Mutating a minibinder against a bacterial HMA domain-containing protein

The target was a bacterial HMA domain-containing protein, or one domain of it.

Target sequence: MIKTNFKITNLDCEACIKLSTMALKKLPSVQTVKINLESGATEVESNQELEWEDIKTALVEVDKIAEK

Starting binder: SLERDVRRFARIVKGAPDRRAAHALRAVVKSLEVGEYADAARILRTVPEYLPEELAGYRPLIERWARELERGERAEEQRRAFRRADNQ

Here is the predicted structure of the unmutated complex.
């Protein structure tokens, strides 16, 4: 299980967490997504290493911006 | 149907200055598409906090929709329990 950590910089509501979680789970081999609303701290667990550009693209679809 | 009504309201809310309502309704629709009624209801109940005053009249309707979704979740749980009992 590989853990990828980053920050979502523009979370402002619980619905954003739901949308971001669903978008990230579409990435290959993703098992769990943990997002802290207050900090934006995000951890994705997957069986395969995730490409950073794919993470950014998935979150842009739901109007969210990820930074390492 | 409930989903159709929620989608129509989502279009109305897209014009509102606070994008949190639009994000919430988008999340409700997506939750309904995958049968996550409890999540849909929970998120839908947050929408009144973000509505502009001219849309405040929708609050009772949103509450009714949330209750209908919660009722649907309980009915699904009952069908699952009934299937287990029937299989024994």
């Amino acid at each position: 299980m590989i853990k990828t950590n980053f920050k979502i910089t523009n979370l402002d509501c619980e619905a954003c967490i739901k949308l971001s979680t669903m978008a990230l789970k579409k990435l290959p081999s993703v098992q769990t997504v943990k997002i802290n609303l207050e900090s934006g701290a995000t951890e994705v667990e997957s069986n395969q290493e995730l490409e950073w550009e794919d993470i950014k693209t998935a979150l842009v679809e739901v109007d969210k911006i990820a930074e390492k | 149907s409930l989903e159709r009504d929620v989608r129509r309201f989502a279009r109305i809310v897209k014009g509102a200055p606070d994008r949190r309502a639009a994000h919430a309704l988008r999340a409700v629709v997506k939750s309904l598409e995958v049968g996550e009624y409890a999540d849909a209801a929970r998120i839908l109940r947050t929408v009144p906090e973000y509505l502009p005053e001219e849309l405040a009249g929708y609050r009772p309707l949103i509450e009714r929709w949330a209750r209908e979704l919660e009722r649907g979740e309980r009915a699904e749980e009952q069908r699952r329990a009934f299937r287990r009992a029937d299989n024994q």

All structures and outcomes here reflect a computer model's reading of the interface, and none was measured in a laboratory.

The first mutant, E36I with D39L, was expected to reduce affinity relative to the starting design. It replaced acids in a binder loop and helix 3 with hydrophobic side chains. Neither design could be placed reliably on the target, so contacts offered no explanation, and the start remained the current lead.

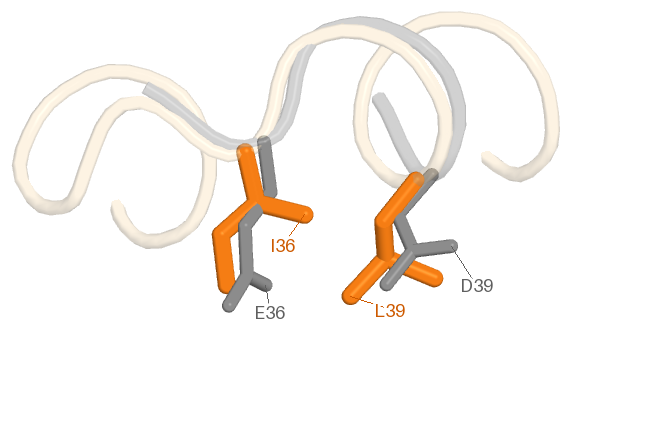
D39L and E36I, with the old binder overlaid on the new pose, old side chains gray and new ones orange; target residues, blue elsewhere, are too distant to appear. Throughout, dashed lines are the polar contacts of just the one model drawn; the text counts only contacts that most of the models share.

R20V with A24Y was also predicted to reduce affinity. Helix 2 lost a positive charge and gained an aromatic ring, but the binding mode stayed uncertain, and both mutations were dropped.

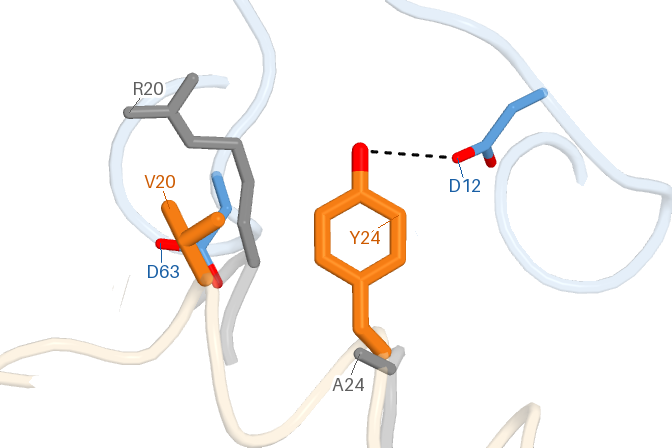
R20V and A24Y near target Asp12 and Asp63, with the old binder overlaid on the new pose.

F9L, A22R and P60E left expected affinity about the same. The new Arg22 on helix 2 formed a salt bridge with target Asp63, while binder Leu9 and Glu60 made no lasting contact. The current lead was kept.

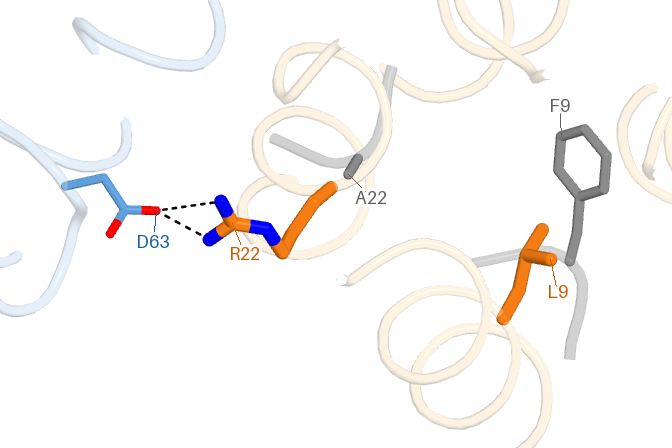
A22R and F9L with target Asp63.

H23E with A38E was expected to enhance affinity. The binder now had a defined pose, in which Glu23 on helix 2 formed a salt bridge with target Lys64, despite lying near the like charge of target Asp12. Glu38 on helix 3 had no steady partner, so Glu23 seemed the likelier contributor, though neither was tested alone. This mutant became the current lead.

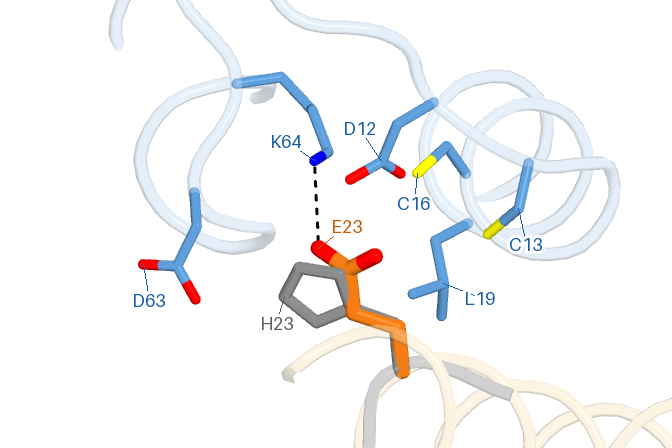
H23E among target residues including Asp12, Asp63 and Lys64.

A10V with K30R brought a large predicted reduction in affinity and was discarded. Binder Lys30 had rested against target Met22, whereas Ala10 on helix 1 had no stable contact. The mutant lost its defined pose, leaving the cause unclear.

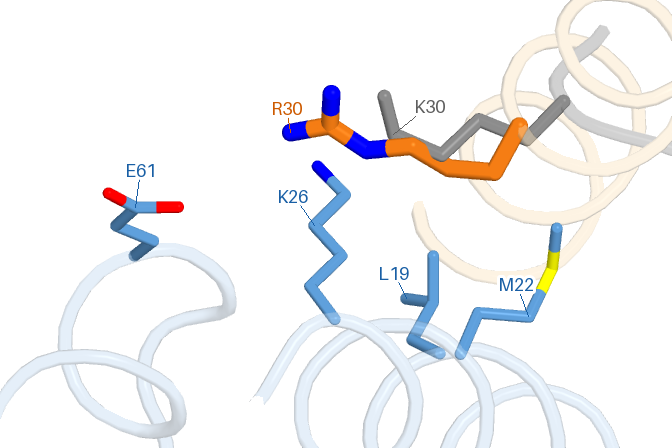
K30R with target Leu19, Met22, Lys26 and Glu61.

R20S, E23I and I43F were together expected to reduce affinity. In the current lead, Arg20 lay against target Asp12 and Cys13, Glu23 paired with target Lys64, and Ile43 met target Lys18. Shortening the first, neutralizing the second or enlarging the third could each explain the mutant's uncertain placement.

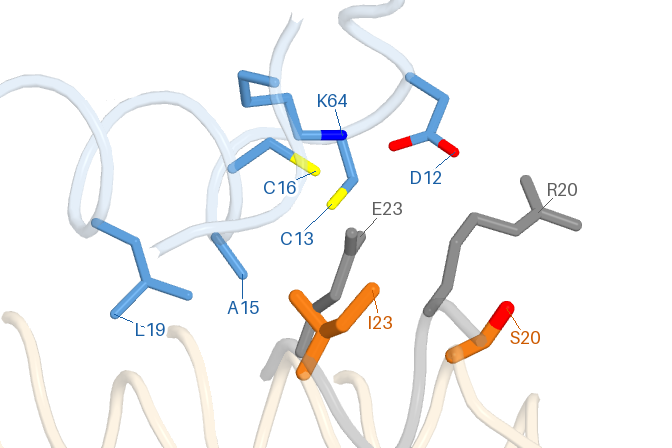
E23I and R20S near target Asp12, Cys13 and Lys64.

For A27I with K30L, predicted affinity was sharply reduced, and no reliable pose remained. Binder Ala27 had nestled against target Ala15, Lys18 and Leu19, where a branched side chain might hold the helices apart. The shorter side chain at position 30, facing target Met22, could also have mattered.

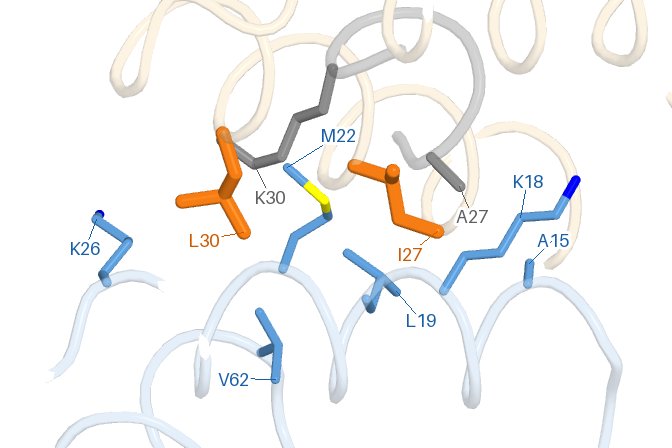
A27I and K30L beside target Ala15, Lys18, Leu19 and Met22.

A22R with K30R was expected to enhance affinity and became the current lead. Binder Arg30 kept the contact with target Met22, and Arg22 had no steady partner this time. Nearby, binder Arg19 switched its salt bridge from target Asp63 to Asp12, while binder Arg20 stopped packing against Asp12. Neither mutation could be credited alone, but arginine was evidently acceptable at position 30, which cast suspicion on A10V in the earlier pairing.

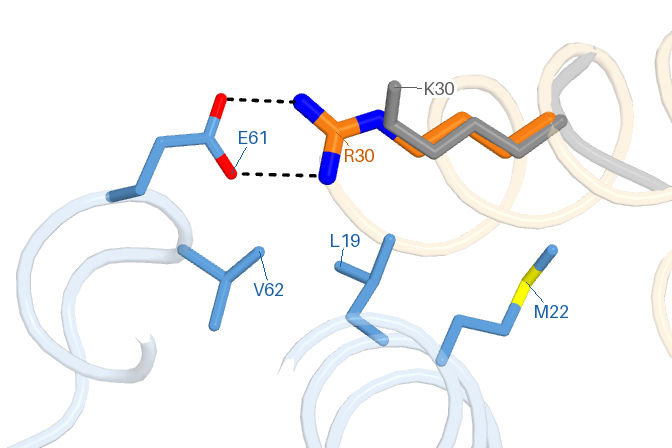
K30R with target Leu19, Met22, Glu61 and Val62.

E23D, A24K and R30K were predicted to reduce affinity greatly, and the pose became uncertain. The shorter Asp23 may have fallen short of target Lys64, and Lys24 added bulk and charge where alanine had only grazed target Ala15. The mutant also undid the arginine facing target Met22.

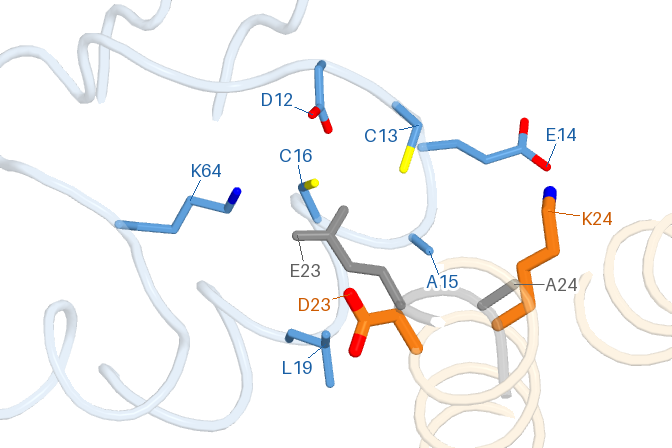
E23D and A24K near target Asp12, Ala15 and Lys64.

R26K, E49R and Q78F were expected to enhance affinity greatly, and all were carried into the current lead. Binder Arg26 had touched target Leu19 and Val62, hydrogen-bonded to the Glu61 backbone and paired with Asp63. Lys26 kept only the Leu19 contact. Elsewhere, binder Arg20 settled against target Asp12 and Cys13, and binder Arg42 lost its packing on target Glu14, although a salt bridge linked them. Arg49 on helix 3 and Phe78 on helix 5 made no steady contact. Helix 2 may have seated better, but the contacts did not clearly explain the gain.

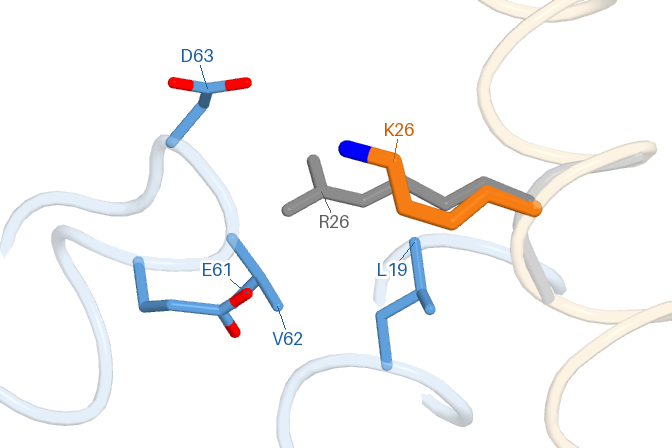
R26K with target Leu19, Glu61, Val62 and Asp63.

R20A, R30A and R42V gave a steep reduction in expected affinity, with no dependable pose. These small side chains removed arginines spread across the binder's interface: Arg20 at target Asp12 and Cys13, Arg42 at target Glu14, and Arg30, which lay over target Leu19 and Met22 while pairing with Glu61. Lost reach and lost charge were both plausible causes.

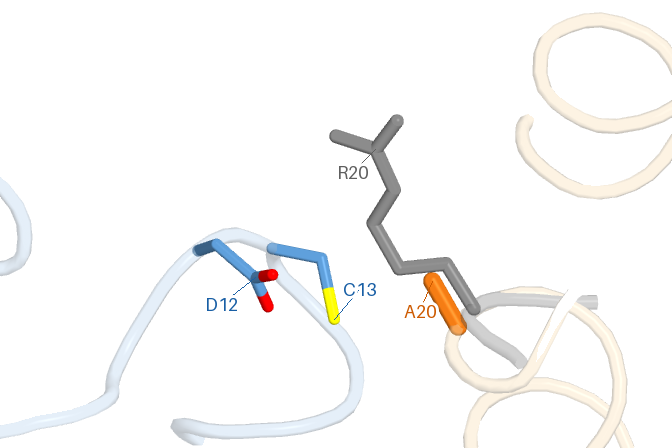
R20A near target Asp12 and Cys13, with the mutant overlaid on the earlier pose.

R30L, D39L and Y50W were likewise expected to reduce affinity greatly. Leucine could reproduce neither the salt bridge from binder Arg30 to target Glu61 nor that from binder Asp39 to target Lys18. Tryptophan added bulk where Tyr50 had brushed target Cys13. Any of these might have unsettled the pose.

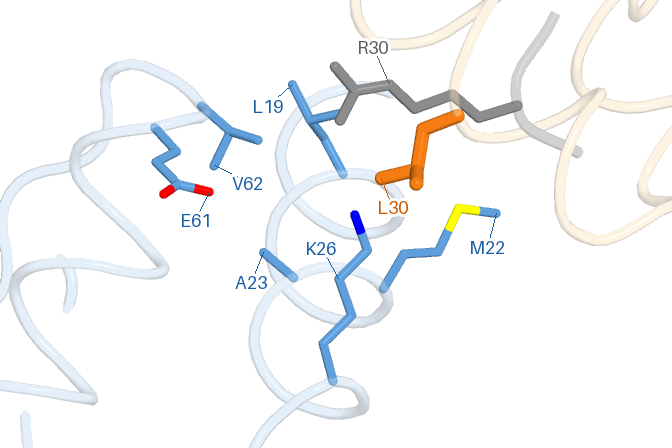
R30L near target Leu19, Met22 and Glu61.

With R20I and A27V, modelled affinity was much reduced and the binder's placement became unclear. Isoleucine lacked arginine's length and charge beside target Asp12. Valine, like isoleucine before it, probably crowded the space that binder Ala27 occupied against the target helix, although neither enlargement was tested alone.

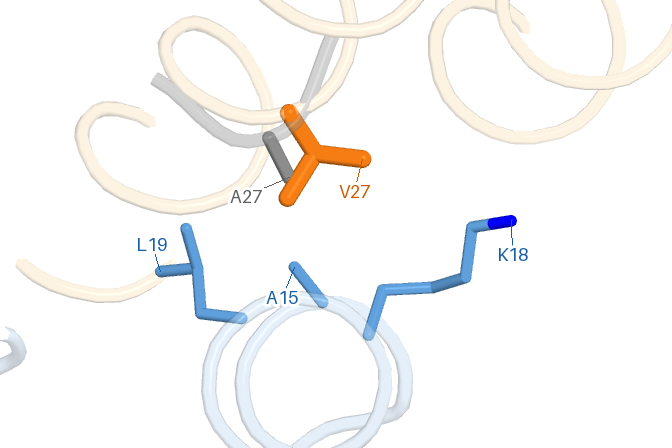
A27V with target Ala15, Lys18 and Leu19.

V34F, D39Q and R42Y were predicted to reduce affinity severely. Binder Val34 had packed against target Met22, where a ring may have been too large. Helix 3 also lost the complementary charges it had presented to target Lys18 and Glu14, and no convincing pose emerged.

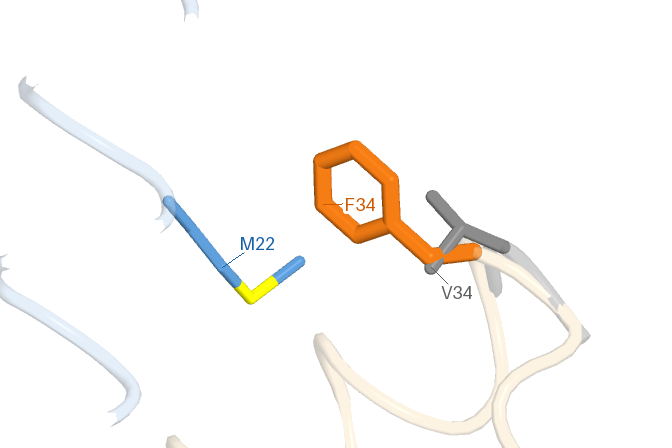
V34F beside target Met22, with the mutant overlaid on the earlier pose.

Combining R30E, D39E and E63R was expected to reduce affinity by a wide margin. Binder position 30 now carried the same charge as its former partner, target Glu61, and the acid facing target Lys18 grew longer. Position 63 on helix 4 had made no steady contact. Without a trustworthy pose, the individual effects remained unresolved.

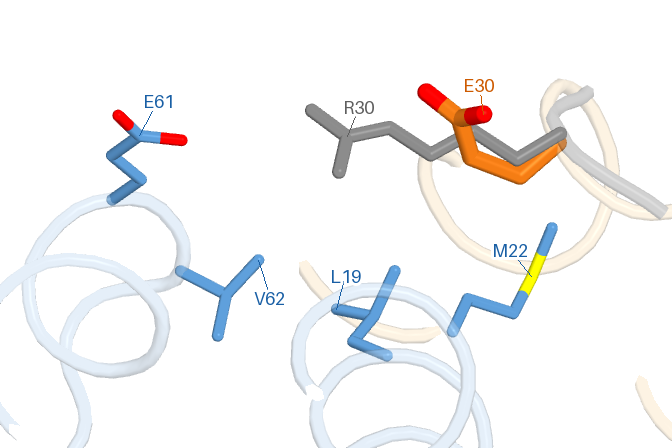
R30E with target Leu19, Met22, Glu61 and Val62.

R20Y with E36D also strongly reduced predicted affinity and left the pose in doubt. Tyrosine put a rigid, neutral ring where arginine had met target Asp12 and Cys13. In the binder's loop, aspartate kept the charge of Glu36 but may have been too short for its salt bridge with target Lys18.

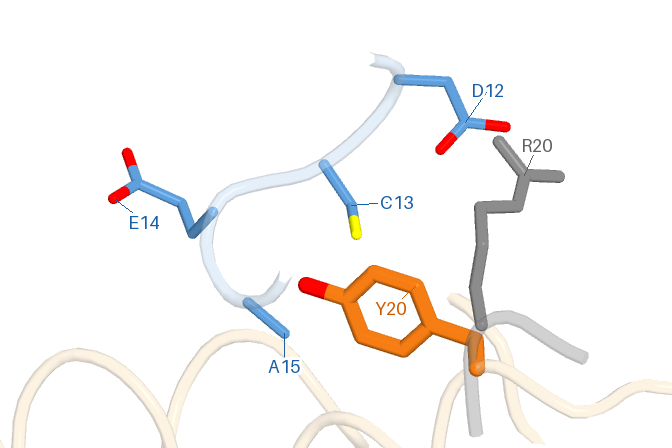
R20Y near target Asp12 and Cys13, with the mutant overlaid on the earlier pose.

K26R with R30E was expected to reduce affinity. The restored binder Arg26 touched target Leu19 without regaining its earlier polar contacts. Binder Glu30 still met target Met22 but lost Leu19 and the salt bridge with Glu61, consistent with repulsion between the acids.

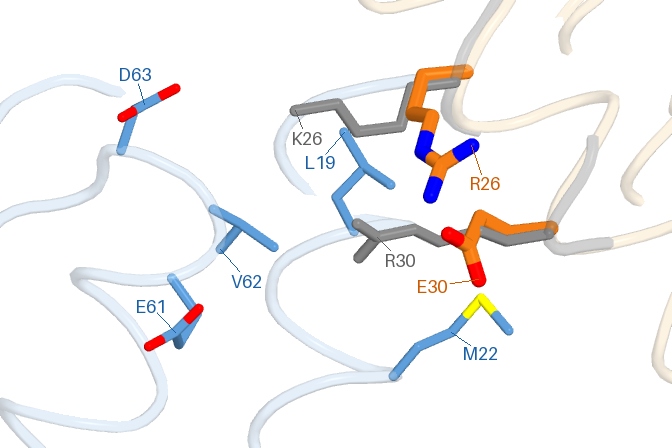
R30E and K26R near target Leu19, Met22, Glu61 and Asp63.

K26L, I43F and T46R reduced expected affinity as well. Binder Leu26 still touched target Leu19. On helix 3, Phe43 reached target Glu14 and Ala15 as well as Lys18, and Arg46 formed a salt bridge with Glu14, which threonine had only skimmed. However, binder Ala27 lost target Lys18 and binder Arg30 lost target Glu61, suggesting that the added bulk shifted helix 2.

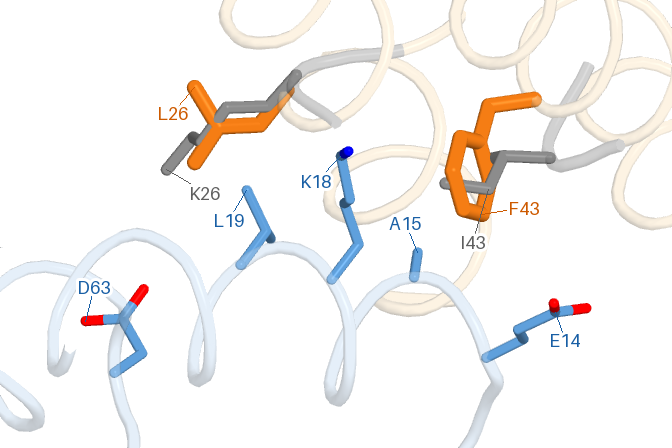
I43F and K26L near target Glu14, Ala15, Lys18 and Leu19.

R20Q with E23Q was expected to reduce affinity greatly. Binder Gln20 hydrogen-bonded to the backbone of target Asp12 in place of arginine's packing, and binder Gln23 offered target Lys64 a hydrogen bond in place of a salt bridge. Removing the like charge near Asp12 apparently did not make up for these exchanges.

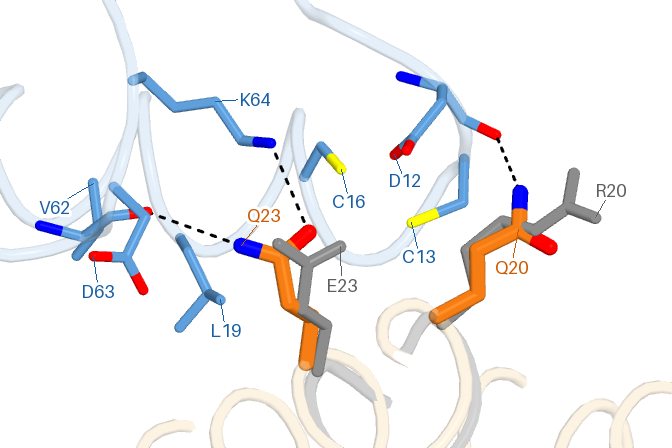
E23Q and R20Q near target Asp12, Cys13 and Lys64.

The best design overall carried A22R, H23E, R26K, K30R, A38E, E49R and Q78F. It had a confidently modelled interface, and its expected affinity was greatly enhanced over the start.

Final binder: SLERDVRRFARIVKGAPDRRAREALKAVVRSLEVGEYEDAARILRTVPRYLPEELAGYRPLIERWARELERGERAEEFRRAFRRADNQ

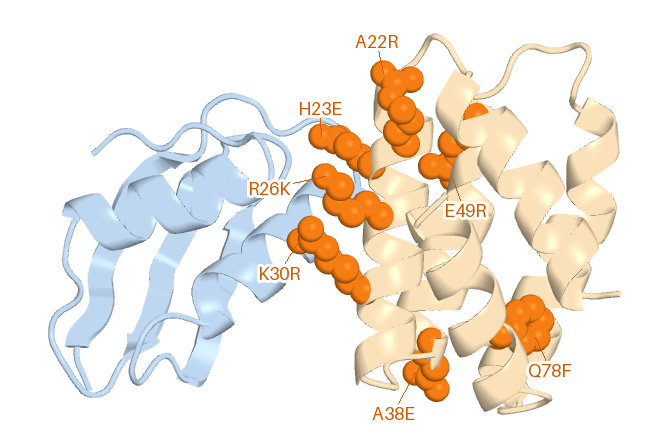
The final complex, with the target pale blue, the binder pale orange and side chains that differ from the start as orange spheres.

The predictions favored a binder whose helix 2 lay close against target Ala15, Lys18, Leu19 and Met22, using a small Ala27, a compact hydrophobic Val34 and the long side chains of Lys26 and Arg30. Binder Ile43 added packing on target Lys18, and binder Arg20 covered the target loop at Asp12 and Cys13. Around these contacts they favored complementary charges: binder Arg19, Arg30 and Arg42 facing target Asp12, Glu61 and Glu14 respectively, binder Glu23 facing target Lys64, and binder Glu36 and Asp39 facing target Lys18.

They disfavored mutants that enlarged binder positions 27, 34 or 43, replaced Arg20, or removed or reversed those paired charges. Even exchanges between aspartate and glutamate appeared only in mutants with much lower predicted affinity. Because every mutant combined mutations, each preference at a single position remained an inference.